# A nanobody interface with the transcriptional regulator YbaQ

The target is YbaQ, a putative bacterial HTH-type transcriptional regulator: MTIKRDDIDKRKVDFSDVRSGRRLPPVHPGEILRDEFLTPMGISVYELANAIKVPRSRTNDIVLGRRAITTDTAMRLGRYFGVSPEFWINLQARYDLDVADRTVRRRIEQEVAPRAA

The starting binder is a nanobody (VHH): EVQLVESGGGLVQPGGSLRLSCAASGRTRGLLMMAWYRQAPGKGRELVAGIDFGVITNFADSVKGRFTISRDNAKNTLYLQMNSLRPEDTAVYYCVASKSPESLFNPSKESAYPYWGQGTLVTVSS

Here is the predicted structure of the unmutated complex.
Amino acid sequence: MTIKRDDIDKRKVDFSDVRSGRRLPPVHPGEILRDEFLTPMGISVYELANAIKVPRSRTNDIVLGRRAITTDTAMRLGRYFGVSPEFWINLQARYDLDVADRTVRRRIEQEVAPRAA
Amino acid sequence: EVQLVESGGGLVQPGGSLRLSCAASGRTRGLLMMAWYRQAPGKGRELVAGIDFGVITNFADSVKGRFTISRDNAKNTLYLQMNSLRPEDTAVYYCVASKSPESLFNPSKESAYPYWGQGTLVTVSS
Repeated sequence: MTIKRDDIDKRKVDFSDVRSGRRLPPVHPGEILRDEFLTPMGISVYELANAIKVPRSRTNDIVLGRRAITTDTAMRLGRYFGVSPEFWINLQARYDLDVADRTVRRRIEQEVAPRAA
Repeated sequence: EVQLVESGGGLVQPGGSLRLSCAASGRTRGLLMMAWYRQAPGKGRELVAGIDFGVITNFADSVKGRFTISRDNAKNTLYLQMNSLRPEDTAVYYCVASKSPESLFNPSKESAYPYWGQGTLVTVSS
């Protein structure tokens, strides 16, 4: 399987999601935390921050998509919610790669040649 | 609002292989879990394998080591590679999905999955 899933490979193409003609932004793990965990469970950012012992401002930045989930925070979220820390770590890695694909991929491909097999 | 369409089912001899695909369309942002359920004739539905958005997998004991699961989040497509097929794998295979963390907590709980495909028949016989 190739590493690249270009726009023409239907990567990120879901006709409902792009019906306006705009690409949707990469999925930040904070969006998942906010929309799929906190909101449905009735947990405020303030309550989460207290429960996982992470400063409120840092927790808020994560939820707003301004700050990465570190390994330490992933472990705290995993403990609190009962999911593996790997769930959060992998979401962050996917996000970072999706952002990089849109910002630095072309430059990297120009600078680094594939190793000859 | 989320539509799931399975493909790849068919007739195969014992010991053979099949690859199932499921295309998700509609409002697919935030599908936390995608999974395969199956229903053998006269039996209830059972979880076969699941894979979450973080690419963490789970499998029924009866298929461990024989089946693998993957998802392509860019294409919203789910795959099930079925190897070393046995007659008892004969069933209608359903692609299922959920946006709710309940599917992460209880992946084998059928009610955790509001979105279901129509199913694809897999028949394993000589």

The site combines hydrophobic helix residues of YbaQ (Ile32, Phe37, Met41, Phe87 and Leu91) with its loop residues Val27 and Val83, among polar neighbours such as Glu31, Glu36 and Asn90. The nanobody's CDR1 loop starts beside target Val27 and Glu36, CDR2 against Phe87 and Leu91, and CDR3 over Met41 and Val83.

Numbering is sequential along each chain and follows no antibody scheme, and all mutations are in the binder. Every gain, loss or lack of change described here is computed rather than measured, as is every structure.

## CDR2 and CDR3 around Phe87, Val83 and Met41

The first step, Asp52Ile in CDR2, is predicted to be damaging. Asp52 rests against target Phe87, which might seem a natural partner for isoleucine, yet the variant cannot be placed reliably on the target. The aspartate may help to shape its loop, and it stays.

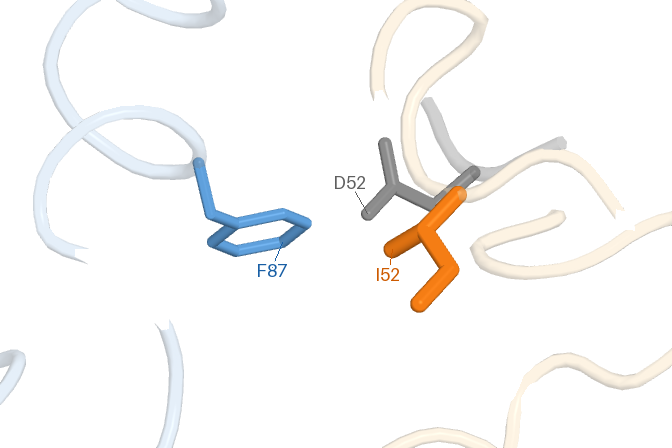
Asp52Ile laid onto the earlier pose, with the old side chain in gray, the new one in orange and target Phe87 in blue. The close-ups each come from a single predicted structure, whose polar contacts are dashed; a bond that most other predictions lack is treated as absent in the text.

With Phe105Ile in CDR3, predicted binding is improved. Phenylalanine lies against target Met41 and Val83, whereas isoleucine only grazes Phe81, Gly82 and Val83. Binder Arg29 also loses its packing against target Val27. These lighter contacts do not explain the gain, although a smaller side chain may be easier to accommodate. Ile105 is carried forward.

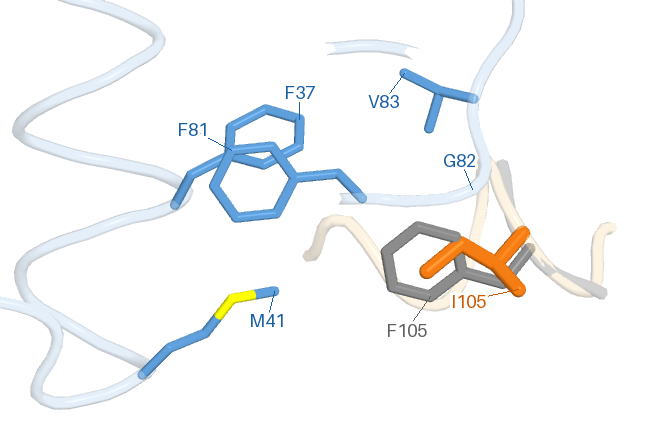
Phe105Ile with target Phe37, Met41, Phe81, Gly82 and Val83.

Ile105Ala, at the same position, reduces predicted binding relative to the best design so far. The isoleucine's contact with target Phe81 to Val83 is light, but with alanine no dependable pose emerges. Some nonpolar bulk appears useful here, and isoleucine remains.

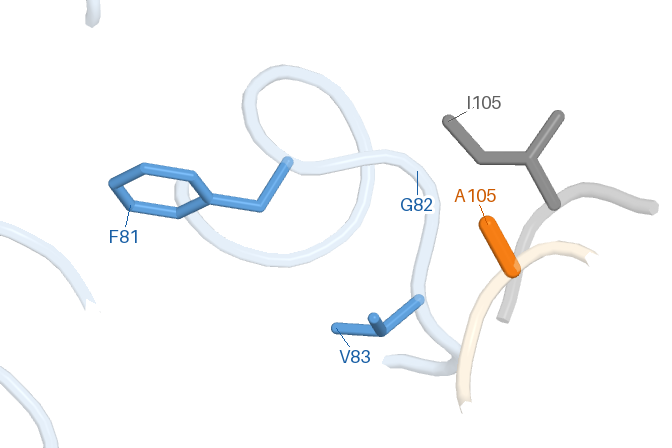
Ile105Ala beside target Phe81, Gly82 and Val83.

Pro101Val, also in CDR3, is predicted to be tolerated, with binding essentially unchanged. Valine keeps proline's contacts with target Phe37 and Met41 and gives up the one with Glu36, suggesting that compact packing against the hydrophobic pair matters most. The best design so far keeps proline.

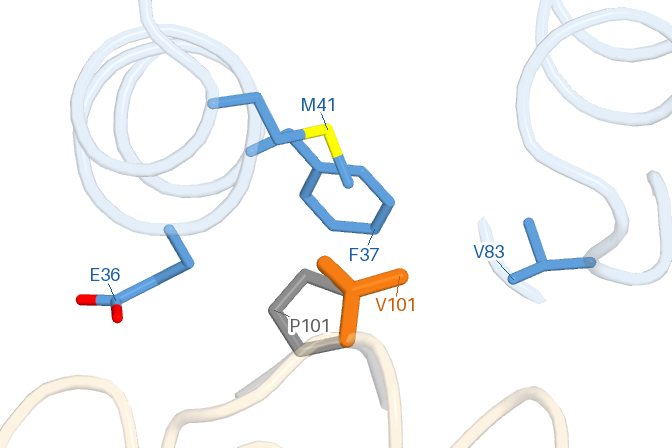
Pro101Val with target Glu36, Phe37, Met41 and Val83.

## CDR2 and CDR1 around Ile32

The CDR2 mutation Phe53Leu is predicted to be strongly advantageous. Phenylalanine contacts target Val27, Ile32 and Leu91. Leucine keeps the latter two, and its backbone forms a hydrogen bond to target Arg94. As the pose shifts, binder Arg29 exchanges a hydrogen bond to the backbone of target Pro25 for a salt bridge with Asp35. A branched aliphatic group may let the loop settle better than a broad ring does. Leu53 is adopted.

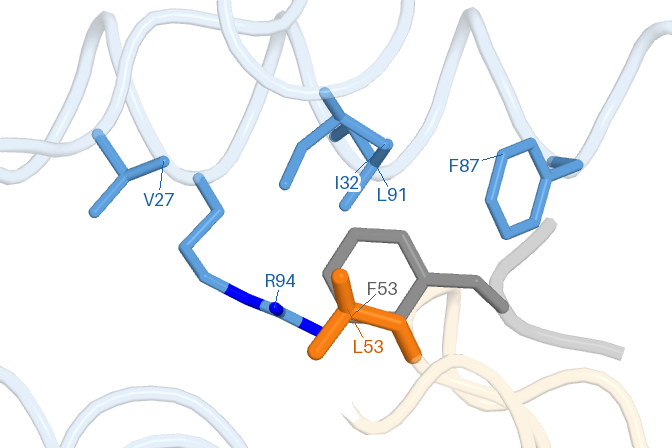
Phe53Leu among target Val27, Ile32, Phe87, Leu91 and Arg94.

Leu32Phe makes the opposite exchange in CDR1, and predicted binding is greatly reduced. Leucine sits against target Glu36 and Phe37, while the variant has no convincing placement. The ring is plausibly too large for this space, and Leu32 stays.

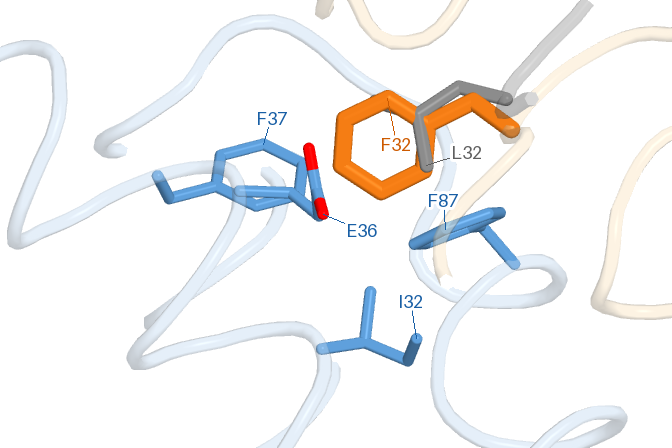
Leu32Phe with target Ile32, Glu36, Phe37 and Phe87.

The next step, Gly30Leu in CDR1, is predicted to be damaging. Glycine only brushes target Glu36, and leucine reaches Val27 and Ile32. The pose moves, however: binder Leu32 loses target Glu36 and Phe37, and Arg29 loses its bridge to Asp35. The new packing seems to cost more than it supplies, so glycine is kept.

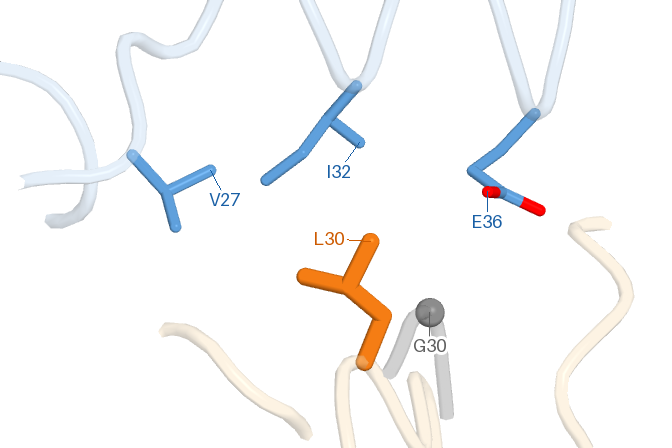
Gly30Leu near target Val27, Ile32 and Glu36.

Predicted binding is reduced by Met33Asn, in the same loop. Neither residue makes a lasting contact with YbaQ, but the pose shifts and the salt bridge from binder Arg29 to target Asp35 disappears. The effect is presumably indirect, perhaps because methionine supports the binding loops better than a short polar residue. Met33 is retained.

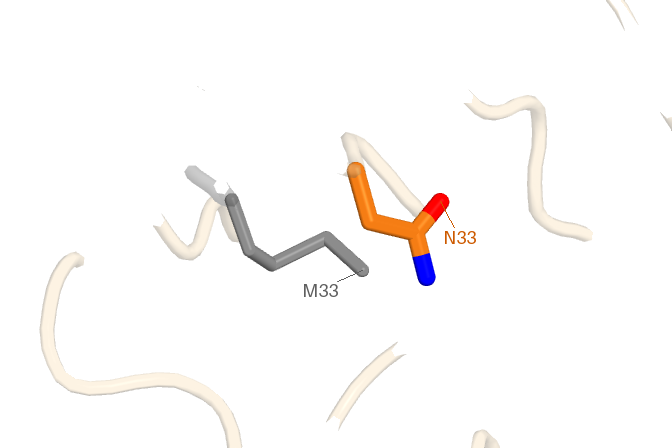
Met33Asn, with no target residue close enough to be drawn.

## CDR3 against Val83 and Phe37

Leu104Tyr is predicted to be severely damaging. Like leucine, tyrosine contacts target Val83 and Phe87, and it adds a hydrogen bond to Ser84, but the nanobody now adopts a different pose. The larger side chain may not fit the earlier arrangement, and an extra hydrogen bond need not compensate. Leu104 remains.

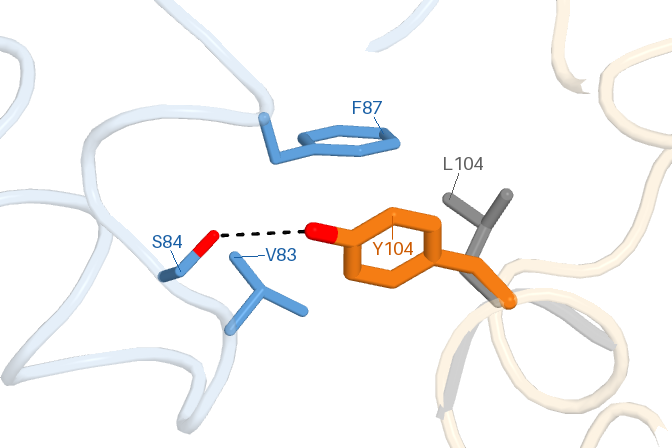
Leu104Tyr with target Val83, Ser84 and Phe87, the old binder laid onto the new pose.

With Pro101Met, predicted binding is reduced. Methionine retains target Phe37 and Met41 and extends to Phe81. In the shifted pose, binder Leu32 loses Phe37, while Arg29 trades target Asp35 for hydrogen bonds to the backbones of Pro25 and Pro26. Since valine is tolerated here, length is a likelier problem than the loss of the proline ring. Proline stays.

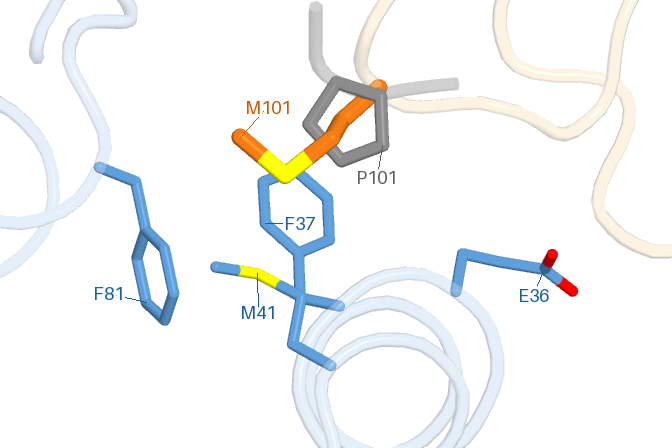
Pro101Met with target Glu36, Phe37, Met41 and Phe81.

## The target segment from Phe81 to Phe87

Ile56His in CDR2 sharply reduces predicted binding. Isoleucine lies against target Glu86 and Phe87, whereas histidine holds no persistent contact and the pose moves. A flat, polar ring seems a poor substitute for aliphatic packing here, and Ile56 is kept.

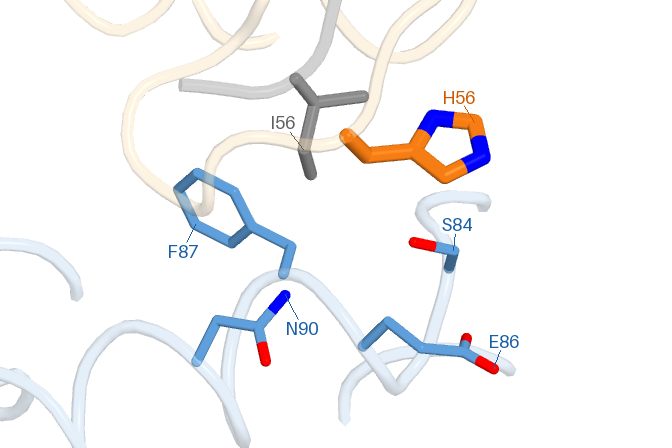
Ile56His beside target Ser84, Glu86, Phe87 and Asn90.

In CDR3, Ile105His is predicted to be damaging. In place of isoleucine's light contacts, histidine hydrogen-bonds to the backbone of target Phe81 and presses against Gly82. The pose shifts, and binder Arg29 exchanges target Asp35 for the Pro25 backbone. Isoleucine remains, and its advantage over phenylalanine, alanine and histidine suggests a preference for a medium-sized aliphatic group.

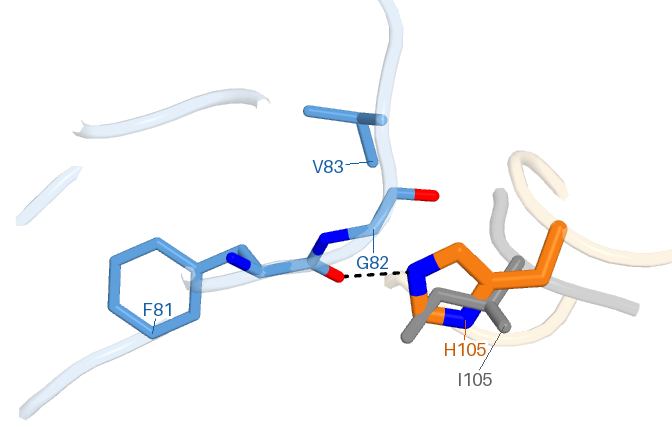
Ile105His with target Phe81, Gly82 and Val83.

Asp52Phe in CDR2 is predicted to be strongly damaging. An aromatic ring could in principle stack on target Phe87, the aspartate's partner, but the variant's position on YbaQ is left uncertain. As with isoleucine, a hydrophobic neighbour does not guarantee that a hydrophobic replacement will fit. Asp52 is retained.

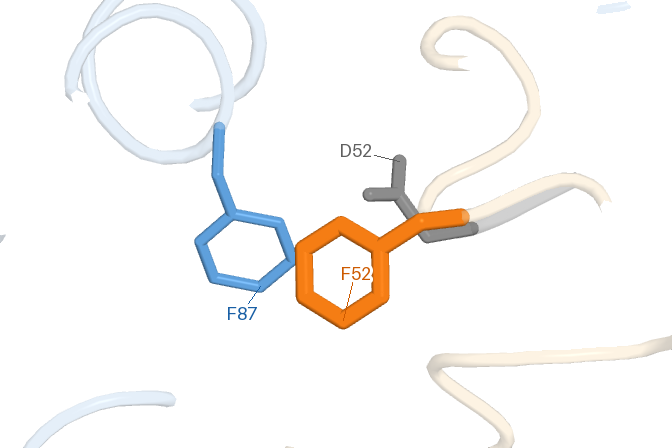
Asp52Phe laid onto the earlier pose beside target Phe87.

## CDR2 along the helix from Phe87 to Arg94

Val55Gly is predicted to be advantageous. Both residues merely skim target Arg94, so local contacts do not account for the result. The pose adjusts, with binder Arg29 regaining the backbone of target Pro25 and releasing Asp35. Glycine may allow a backbone turn that β-branched valine resists. This variant becomes the best design so far.

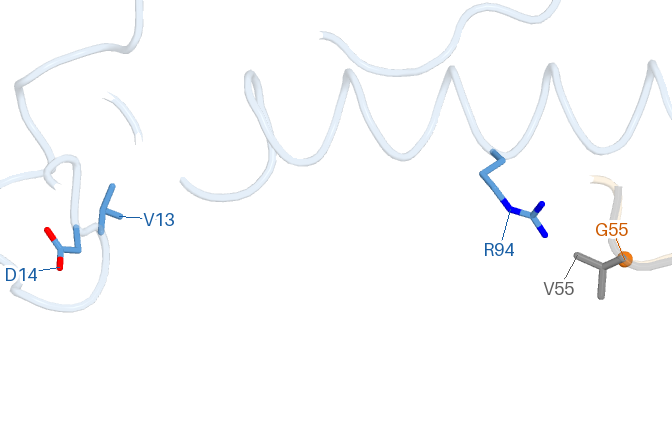
Val55Gly with target Val13, Asp14 and Arg94.

With Asp52Gly, predicted binding is greatly reduced. The side chain that meets target Phe87 is removed, and no reliable pose is found. Isoleucine, phenylalanine and glycine share this result despite their different sizes, which suggests that the aspartate's shape or polarity organizes CDR2. It stays in place.

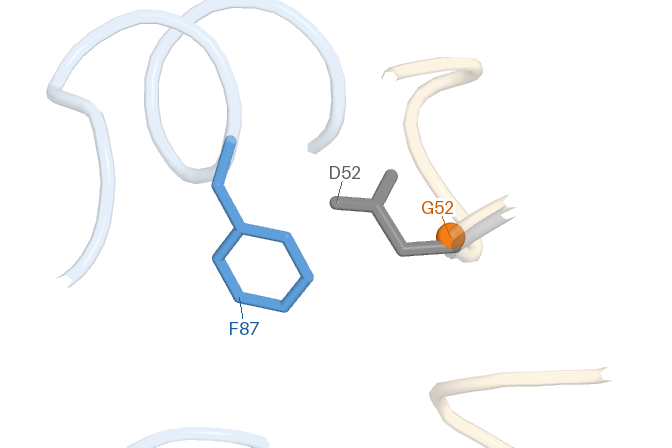
Asp52Gly laid onto the earlier pose beside target Phe87.

Gly54Asn is predicted to be damaging. The glycine backbone hydrogen-bonds to target Asn90. Asparagine instead bonds to the backbones of Phe87 and Leu91 and lies against Asn90, Leu91 and Arg94. Binder Ile105 gains packing against target Val83, but Asp52 loses Phe87, and Ile56 loses both Glu86 and Phe87. The added side chain appears to lift its neighbours off the helix, and glycine is kept.

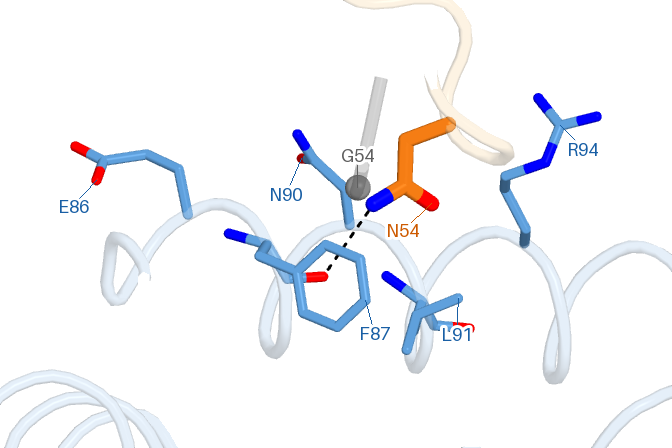
Gly54Asn with target Glu86, Phe87, Asn90, Leu91 and Arg94.

## The interface as a whole

The best design overall carries Phe53Leu, Val55Gly and Phe105Ile. Its predicted binding is greatly improved over the start, and its interface is modelled with confidence.

Its sequence is: EVQLVESGGGLVQPGGSLRLSCAASGRTRGLLMMAWYRQAPGKGRELVAGIDLGGITNFADSVKGRFTISRDNAKNTLYLQMNSLRPEDTAVYYCVASKSPESLINPSKESAYPYWGQGTLVTVSS

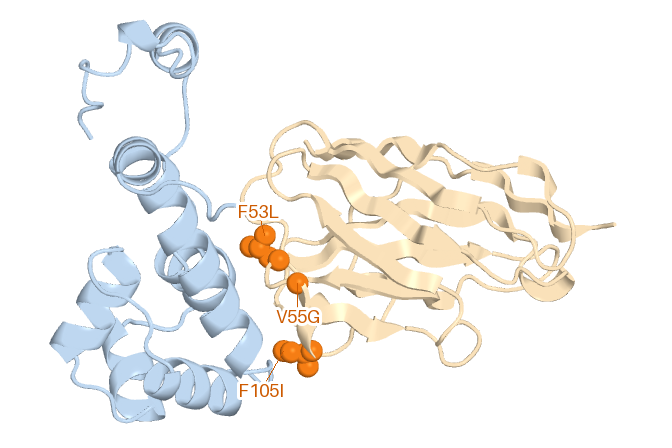
The whole final complex, with YbaQ in pale blue, the nanobody in pale orange and the side chains that differ from the start as orange spheres.

Against this site, the predictions favor compact aliphatic side chains on the binder: Leu53 on target Ile32 and Leu91, Leu32 on Glu36 and Phe37, Ile56 on Glu86 and Phe87, and Leu104 on Val83 and Phe87. Proline or valine suits binder position 101, against target Phe37 and Met41, and isoleucine suits the lightly engaged position 105.

They also favor keeping binder Asp52 beside target Phe87, glycine at positions 54 and 55, and Met33 despite its lack of steady contact. Polar links run from the binder backbone at 53 and 54 to target Arg94 and Asn90, respectively, and from binder Arg29, which is not itself varied, to target Glu31 and the Pro25 backbone.

The predictions disfavor aromatic rings at binder positions 32, 52, 53, 56, 104 and 105, and trimming position 105 to alanine. They likewise disfavor longer side chains at 30, 54 and 101 that gain contacts of their own while other binder residues lose their packing.